The target is a metal-binding protein from the bacterial family Kangiellaceae. Its site spans strands, loops and a helical stretch, and combines two tryptophans and an isoleucine with several acidic side chains.

Target sequence: MCQCPELAEILLGDDEIISSSPQHPLRGFDEVDWNPSQWACLNQCPECGQLWHIDIAKGNQIGICVKVVDQAAWQKLDTTYARVDLMVQKHGGLTFETCKWRQCNKNCVKGLAFCPEHAYFEMDIKA

Starting design, a 65-residue minibinder: LSLYIRRRADRAAREIHKYMPGKSVEELVENVLDPGNEVFLAELHKVPLKIRREVPRTQELVENQ

Structure prediction before any mutation:
Amino acid sequence: MCQCPELAEILLGDDEIISSSPQHPLRGFDEVDWNPSQWACLNQCPECGQLWHIDIAKGNQIGICVKVVDQAAWQKLDTTYARVDLMVQKHGGLTFETCKWRQCNKNCVKGLAFCPEHAYFEMDIKA
Amino acid sequence: LSLYIRRRADRAAREIHKYMPGKSVEELVENVLDPGNEVFLAELHKVPLKIRREVPRTQELVENQ
């Protein structure tokens, strides 16, 4: 019995972590598609058929795995904000302090002087 | 391009050649170093993932000229 129904929609990890971890819940899935634009593959659980977008390992960037409902649209999946959310989560969430970026009124990421978007996109804080 | 990137491209091309023997190693090196070759990038589906990881990404090619 697979673990797919019990797993979150978005998981930390990439193809390298999956392949190097014998007990990883996504281990042994079948590759059914390839997205060279995002450097990602689409894998399918052989037990329940759940589709997963799997990042291919890339340097120091946080990789993700994402449940996919519609294979026909999976290559248009925008994972950018999932990655922003994971960066925020790794820092411990948001505070009530206001982002220091000019004319920004959003809350800061914990430990940072910037909101999630400015931290991620302008200050290049990707993890 | 740096010697590091060229050596990576050569190593990747030699591994890819085992799965695409209809192209020469020299042609594959040119494909690997061409970030706009969408046909070749899509064909990498034929190649095991551990070898695909060795292909330089577009960002690396731009930054390591």
């Amino acid at each position: 019995m697979c673990q797919c129904p019990e797993l979150a929609e978005i998981l930390l990890g990439d193809d390298e972590i999956i392949s190097s971890s014998p007990q990883h819940p996504l281990r042994g899935f079948d590759e059914v598609d390839w997205n060279p634009s995002q450097w990602a593959c689409l894998n399918q659980c052989p037990e329940c058929g759940q589709l997963w977008h799997i990042d291919i390992a890339k340097g120091n960037q946080i990789g993700i795995c994402v449940k996919v409902v519609d294979q026909a649209a999976w290559q248009k999946l925008d994972t950018t904000y999932a990655r922003v959310d994971l960066m925020v989560q790794k820092h411990g969430g948001l505070t009530f302090e206001t982002c220091k970026w000019r004319q920004c009124n959003k809350n800061c990421v914990k430990g940072l002087a910037f909101c999630p978007e400015h931290a991620y996109f302008e200050m290049d804080i990707k993890a | 391009l740096s010697l590091y990137i060229r050596r990576r491209a050569d190593r990747a091309a030699r591994e890819i050649h085992k799965y695409m023997p209809g192209k020469s190693v020299e042609e594959l090196v040119e494909n690997v170093l061409d970030p706009g070759n969408e046909v070749f990038l899509a064909e990498l589906h034929k190649v095991p993932l551990k070898i695909r990881r060795e292909v330089p990404r577009t960002q690396e090619l731009v930054e390591n000229q």

All structures and outcomes here are computed, so experiments might tell a different story. Each variant changes the best binder so far, the incumbent, and is compared with it.

Binder Leu41 makes a backbone hydrogen bond to target Trp34 and, like binder Val55, touches target Trp39, while binder His45 rests on target Asp33 and Trp34. What do p.Leu41Met, p.His45Tyr and p.Val55Leu do together?

The variant is predicted to bind more weakly and cannot be placed reliably on the target. The fit around the tryptophans may suffer, but no single change can be blamed.

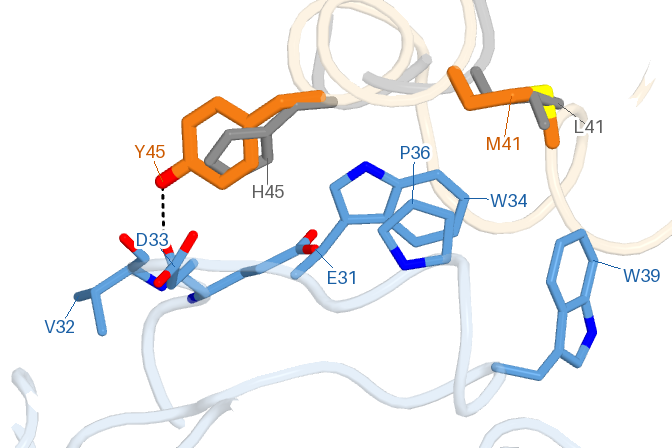
Changes p.His45Tyr and p.Leu41Met, with old side chains gray, new ones orange, and target residues, including Asp33, Trp34 and Trp39, blue. In every panel, a dashed line is a polar contact in that particular model; some don't hold up in repeat predictions, and the text doesn't count them.

In binder helix 4, Arg53 forms a salt bridge with target Asp15 and lies against target Ile56. How does p.Arg53Pro fare?

Predicted binding is reduced, and the binder's position is uncertain. Proline removes the positive charge and probably distorts the helix.

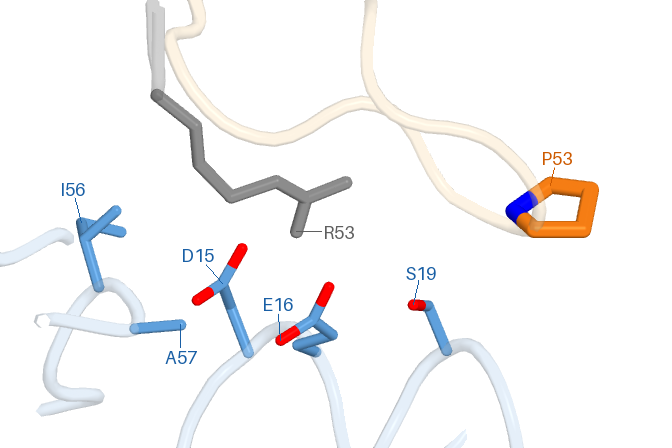
The p.Arg53Pro variant overlaid on the earlier pose, near target Asp15 and Ile56.

Binder Arg57 touches target Trp39 and the similarly charged Lys58, and hydrogen-bonds to the backbone of target Ala57. What follows from p.Arg57Thr?

Predicted binding is essentially unchanged, so the incumbent stays. Threonine still touches target Trp39 and Lys58. Relief of charge repulsion here may offset the lost hydrogen bond, though contacts also shift elsewhere.

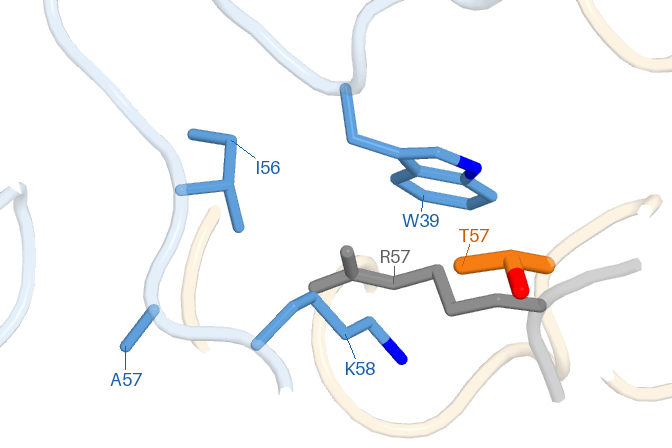
Change p.Arg57Thr beside target Trp39, Ala57 and Lys58.

Also in helix 4, binder Arg52 pairs with target Glu31 and leans on target Trp34. What is the effect of p.Arg52Leu?

The calculation disfavors it and yields no dependable arrangement. Leucine is shorter and uncharged, so losing the salt bridge is a likely cause.

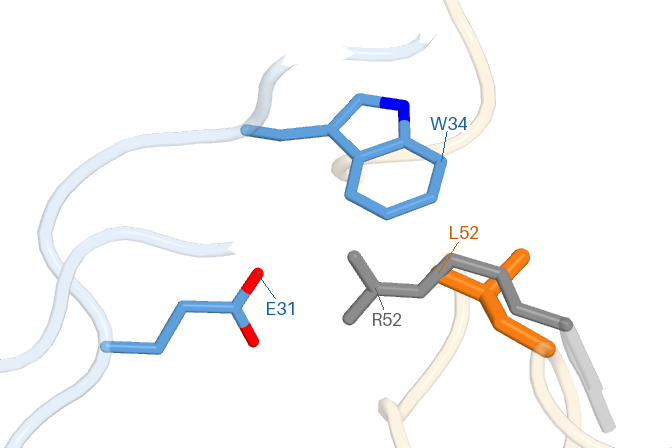
The p.Arg52Leu variant superimposed on the earlier pose, with target Glu31 and Trp34.

Binder Ala42 grazes target Trp34 and Pro36, binder Arg53 meets target Asp15 and Ile56, and binder Val55 touches target Trp39. What happens with p.Ala42Ser, p.Arg53Glu and p.Val55Thr?

This variant comes out behind in the prediction, its contacts unresolved. Glutamate could repel target Asp15, and polar threonine may suit the tryptophan less, but the effects cannot be separated.

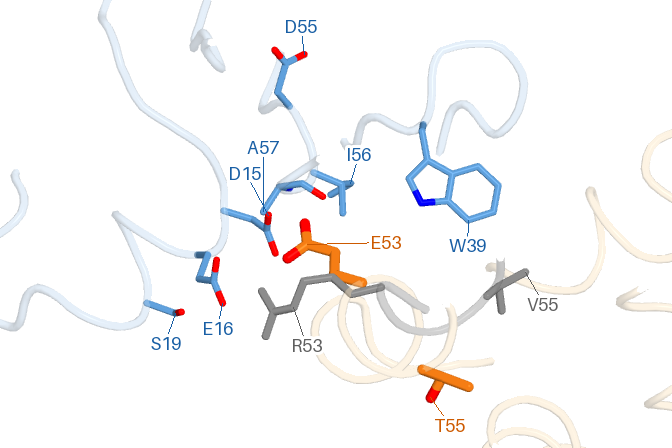
Changes p.Arg53Glu and p.Val55Thr laid onto the earlier pose, near target Asp15, Trp39 and Ile56.

How does p.Leu41Val affect binder helix 3, where leucine hydrogen-bonds through the backbone to target Trp34 and contacts target Trp39?

Weaker binding is predicted, with no trustworthy placement. Valine is shorter and less suited to helices, so it may miss the ring or disturb the backbone.

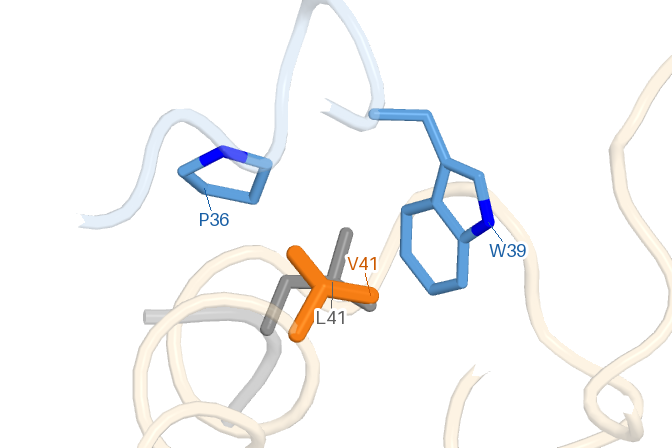
Change p.Leu41Val next to target Pro36 and Trp39.

What if p.Arg52Trp replaces the binder arginine that pairs with target Glu31 and rests on target Trp34?

The calculation disfavors the variant and leaves its position in doubt. Like leucine, tryptophan cannot form the salt bridge, which suggests that hydrophobic bulk is no substitute for charge here.

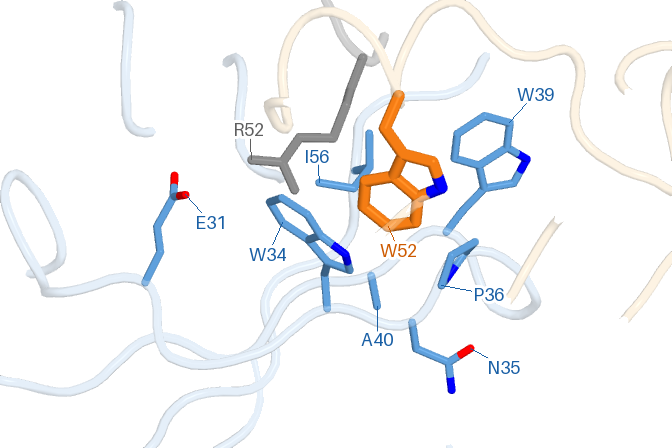
Change p.Arg52Trp among target Glu31, Trp34 and Trp39.

Binder His45 contacts target Asp33 and Trp34, binder Arg53 target Asp15 and Ile56, and binder Val55 target Trp39. How do p.His45Arg, p.Arg53Asn and p.Val55Ala fare together?

Predicted binding is reduced, and no reliable complex emerges. Losing a salt bridge and trimming a hydrophobic side chain may both cost something, but the result judges only the combination.

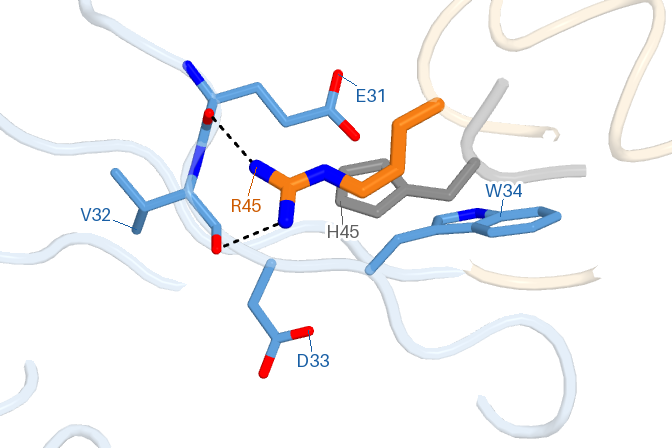
Change p.His45Arg alongside target Asp33 and Trp34.

Binder Ala42, in helix 3, only brushes target Trp34 and Pro36. What does p.Ala42Leu do?

It comes out about level in the prediction and is not kept. Leucine settles against target Pro36, but binder Leu41 loses contact with target Trp39 and binder Arg57 loses its hydrogen bond, perhaps cancelling the gain.

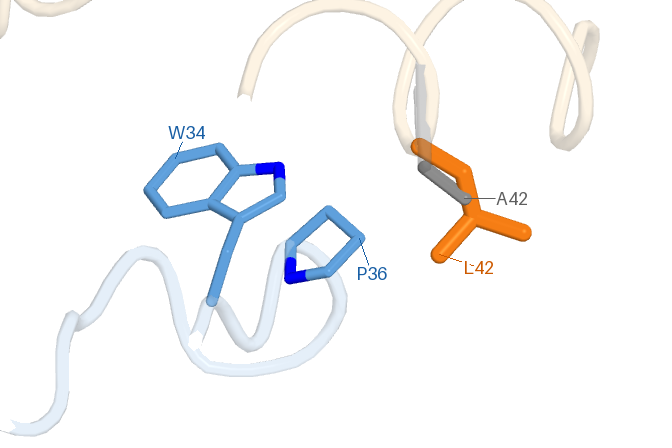
Change p.Ala42Leu near target Trp34 and Pro36.

What does p.His45Arg do alone, replacing the helix 3 histidine that rests on target Asp33 and Trp34?

The variant is predicted to bind more tightly and becomes the incumbent. Arginine keeps those contacts, adding a salt bridge to target Asp33 and a hydrogen bond to the backbone of target Val32. A long, positive side chain seems to suit this acidic strand, and its companion changes apparently masked that earlier.

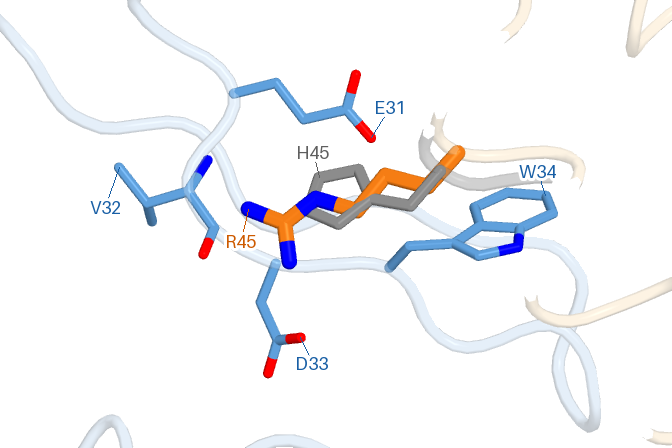
Change p.His45Arg with target Val32, Asp33 and Trp34.

Binder Gly36 lies in a loop without lasting target contact, binder Ala42 skims target Trp34 and Pro36, and binder Leu49 in helix 4 now touches target Cys41 and Ile56. What comes of p.Gly36Asn, p.Ala42Asp and p.Leu49Arg?

Predicted binding is greatly improved, and all three changes enter the incumbent. Binder Arg49 keeps leucine's contacts and forms salt bridges with target Asp15 and Glu31, while the other two new residues gain no contacts. Binder Arg52 acquires a backbone hydrogen bond to target Trp39, and binder Arg45 loses its bond to target Val32. Matching the acidic patch is a plausible explanation, but no change is isolated.

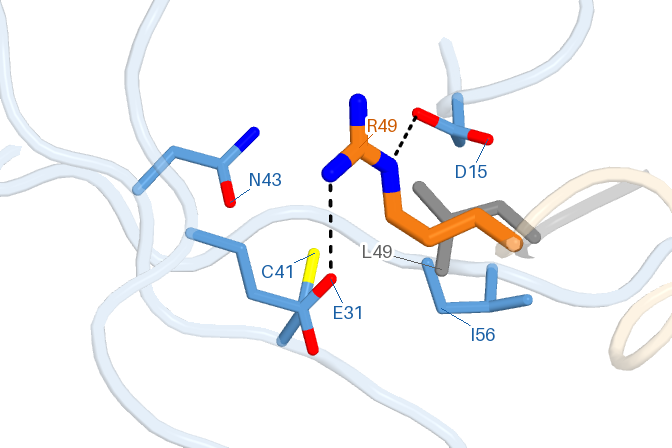
Change p.Leu49Arg amid target Asp15, Glu31, Cys41 and Ile56.

Binder Arg49 now bridges target Asp15 and Glu31 and touches target Cys41 and Ile56. Where does p.Arg49Asn leave the design?

Predicted binding is about the same, and arginine stays. Asparagine touches target Asp15 and Ile56 without salt bridges, while binder Arg53 gains one with target Glu16. That may compensate, or the bridges from position 49 may matter less than they seemed to.

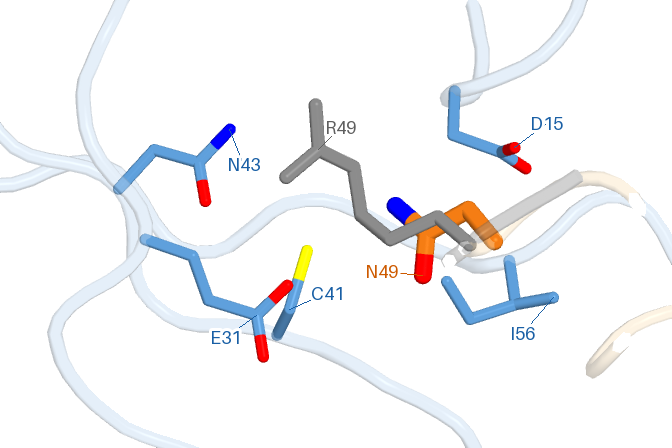
Change p.Arg49Asn with target Asp15, Glu31 and Ile56.

In binder helix 3, Leu44 nestles against target Trp34 and Trp39. What results from p.Leu44Phe?

The variant falls far behind in the prediction, with no credible placement. The rigid ring is possibly too bulky for the space beside the tryptophans.

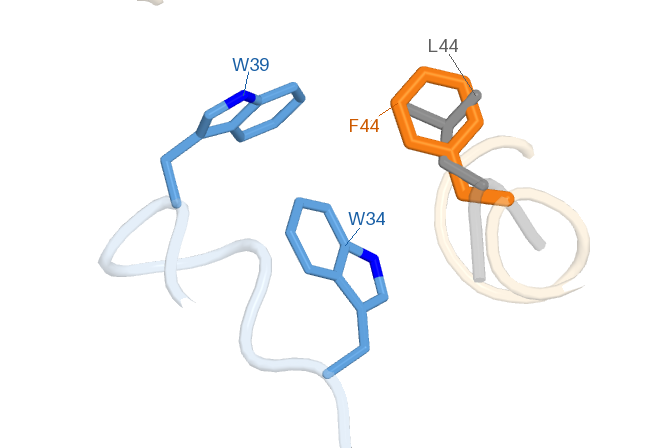
The p.Leu44Phe variant overlaid on the earlier pose, beside target Trp34 and Trp39.

Binder Asp42 makes only glancing contact with target Trp34 and Pro36. How does p.Asp42Tyr compare?

The calculation has no clear preference, so aspartate remains. Tyrosine is just as peripheral, which probably explains the tolerance. Binder Arg45 loses its salt bridge with target Asp33, suggesting that this design can manage without it.

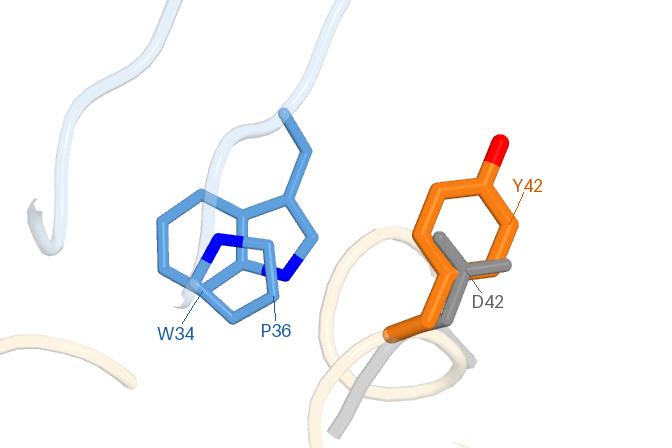
Change p.Asp42Tyr close to target Trp34 and Pro36.

Binder Pro56 sits in helix 4 with no persistent target contact. What happens with p.Pro56Ala?

The calculation favors this variant, which becomes the incumbent. Alanine lies against target Trp39, although binder Arg52 and Arg57 lose contacts with that residue. The new packing, a more regular helix without proline, or both may account for the gain.

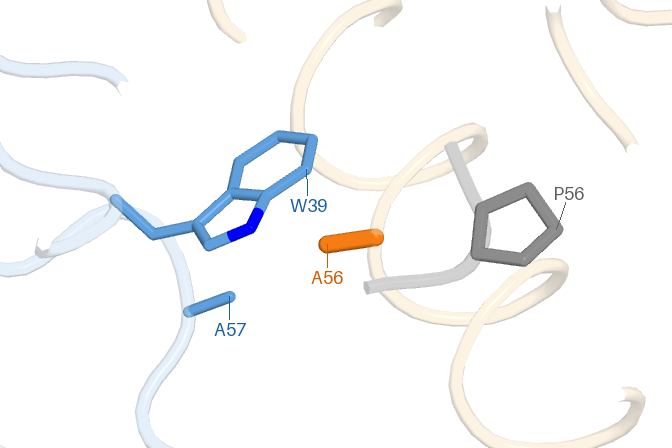
Change p.Pro56Ala beside target Trp39 and Ala57.

With that alanine in place, binder Leu44 still contacts target Trp34 and Trp39. How does p.Leu44Phe fare in this setting?

It is predicted to bind far more weakly. Phenylalanine touches the same tryptophans, so the contacts alone do not explain the loss, though a poorer match in shape would fit both attempts.

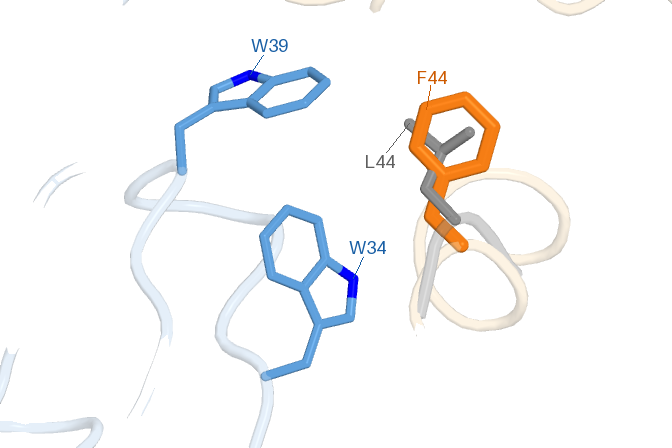
Change p.Leu44Phe with target Trp34 and Trp39.

The best design overall carries p.Gly36Asn, p.Ala42Asp, p.His45Arg, p.Leu49Arg and p.Pro56Ala. It comes out far ahead of the start in the prediction, with a confidently modelled interface.

Final sequence: LSLYIRRRADRAAREIHKYMPGKSVEELVENVLDPNNEVFLDELRKVPRKIRREVARTQELVENQ

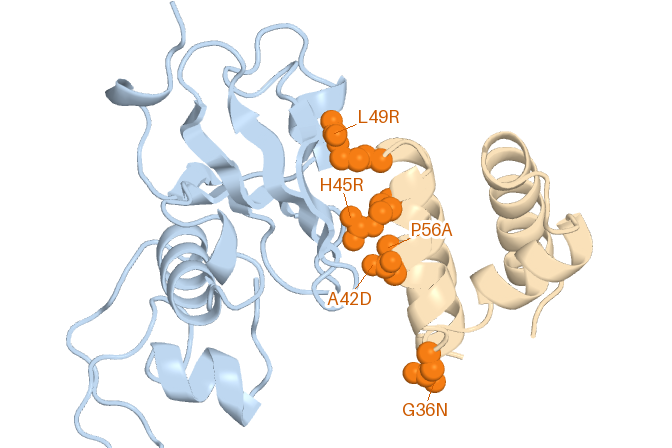
The whole final complex, with the target pale blue, the binder pale orange, and side chains that differ from the start as orange spheres.

Against this target, the predictions favor aliphatic side chains on the tryptophans, flanked by arginines that reach the acidic residues. Binder Leu44 meets both target Trp34 and Trp39. Binder Leu41, Val55 and Ala56 also cover target Trp39, with Leu41 adding a backbone hydrogen bond to target Trp34. Further along, binder Glu60 hydrogen-bonds to the backbone of target Gly59, though its contribution is untested.

Among the charges, the predictions favor binder Arg45 facing target Asp33, binder Arg52 facing target Glu31, and binder Arg53 facing target Asp15, although the evidence for Arg53 comes only from a proline and from combined changes. Binder Arg49 reaches target Asp15 and Glu31, but asparagine does about as well there, and binder positions 42 and 57 tolerate the single changes tried.

The calculation disfavors valine at binder position 41, hydrophobic replacements for Arg52, proline at positions 53 and 56 in helix 4, and, most strongly, phenylalanine in place of Leu44.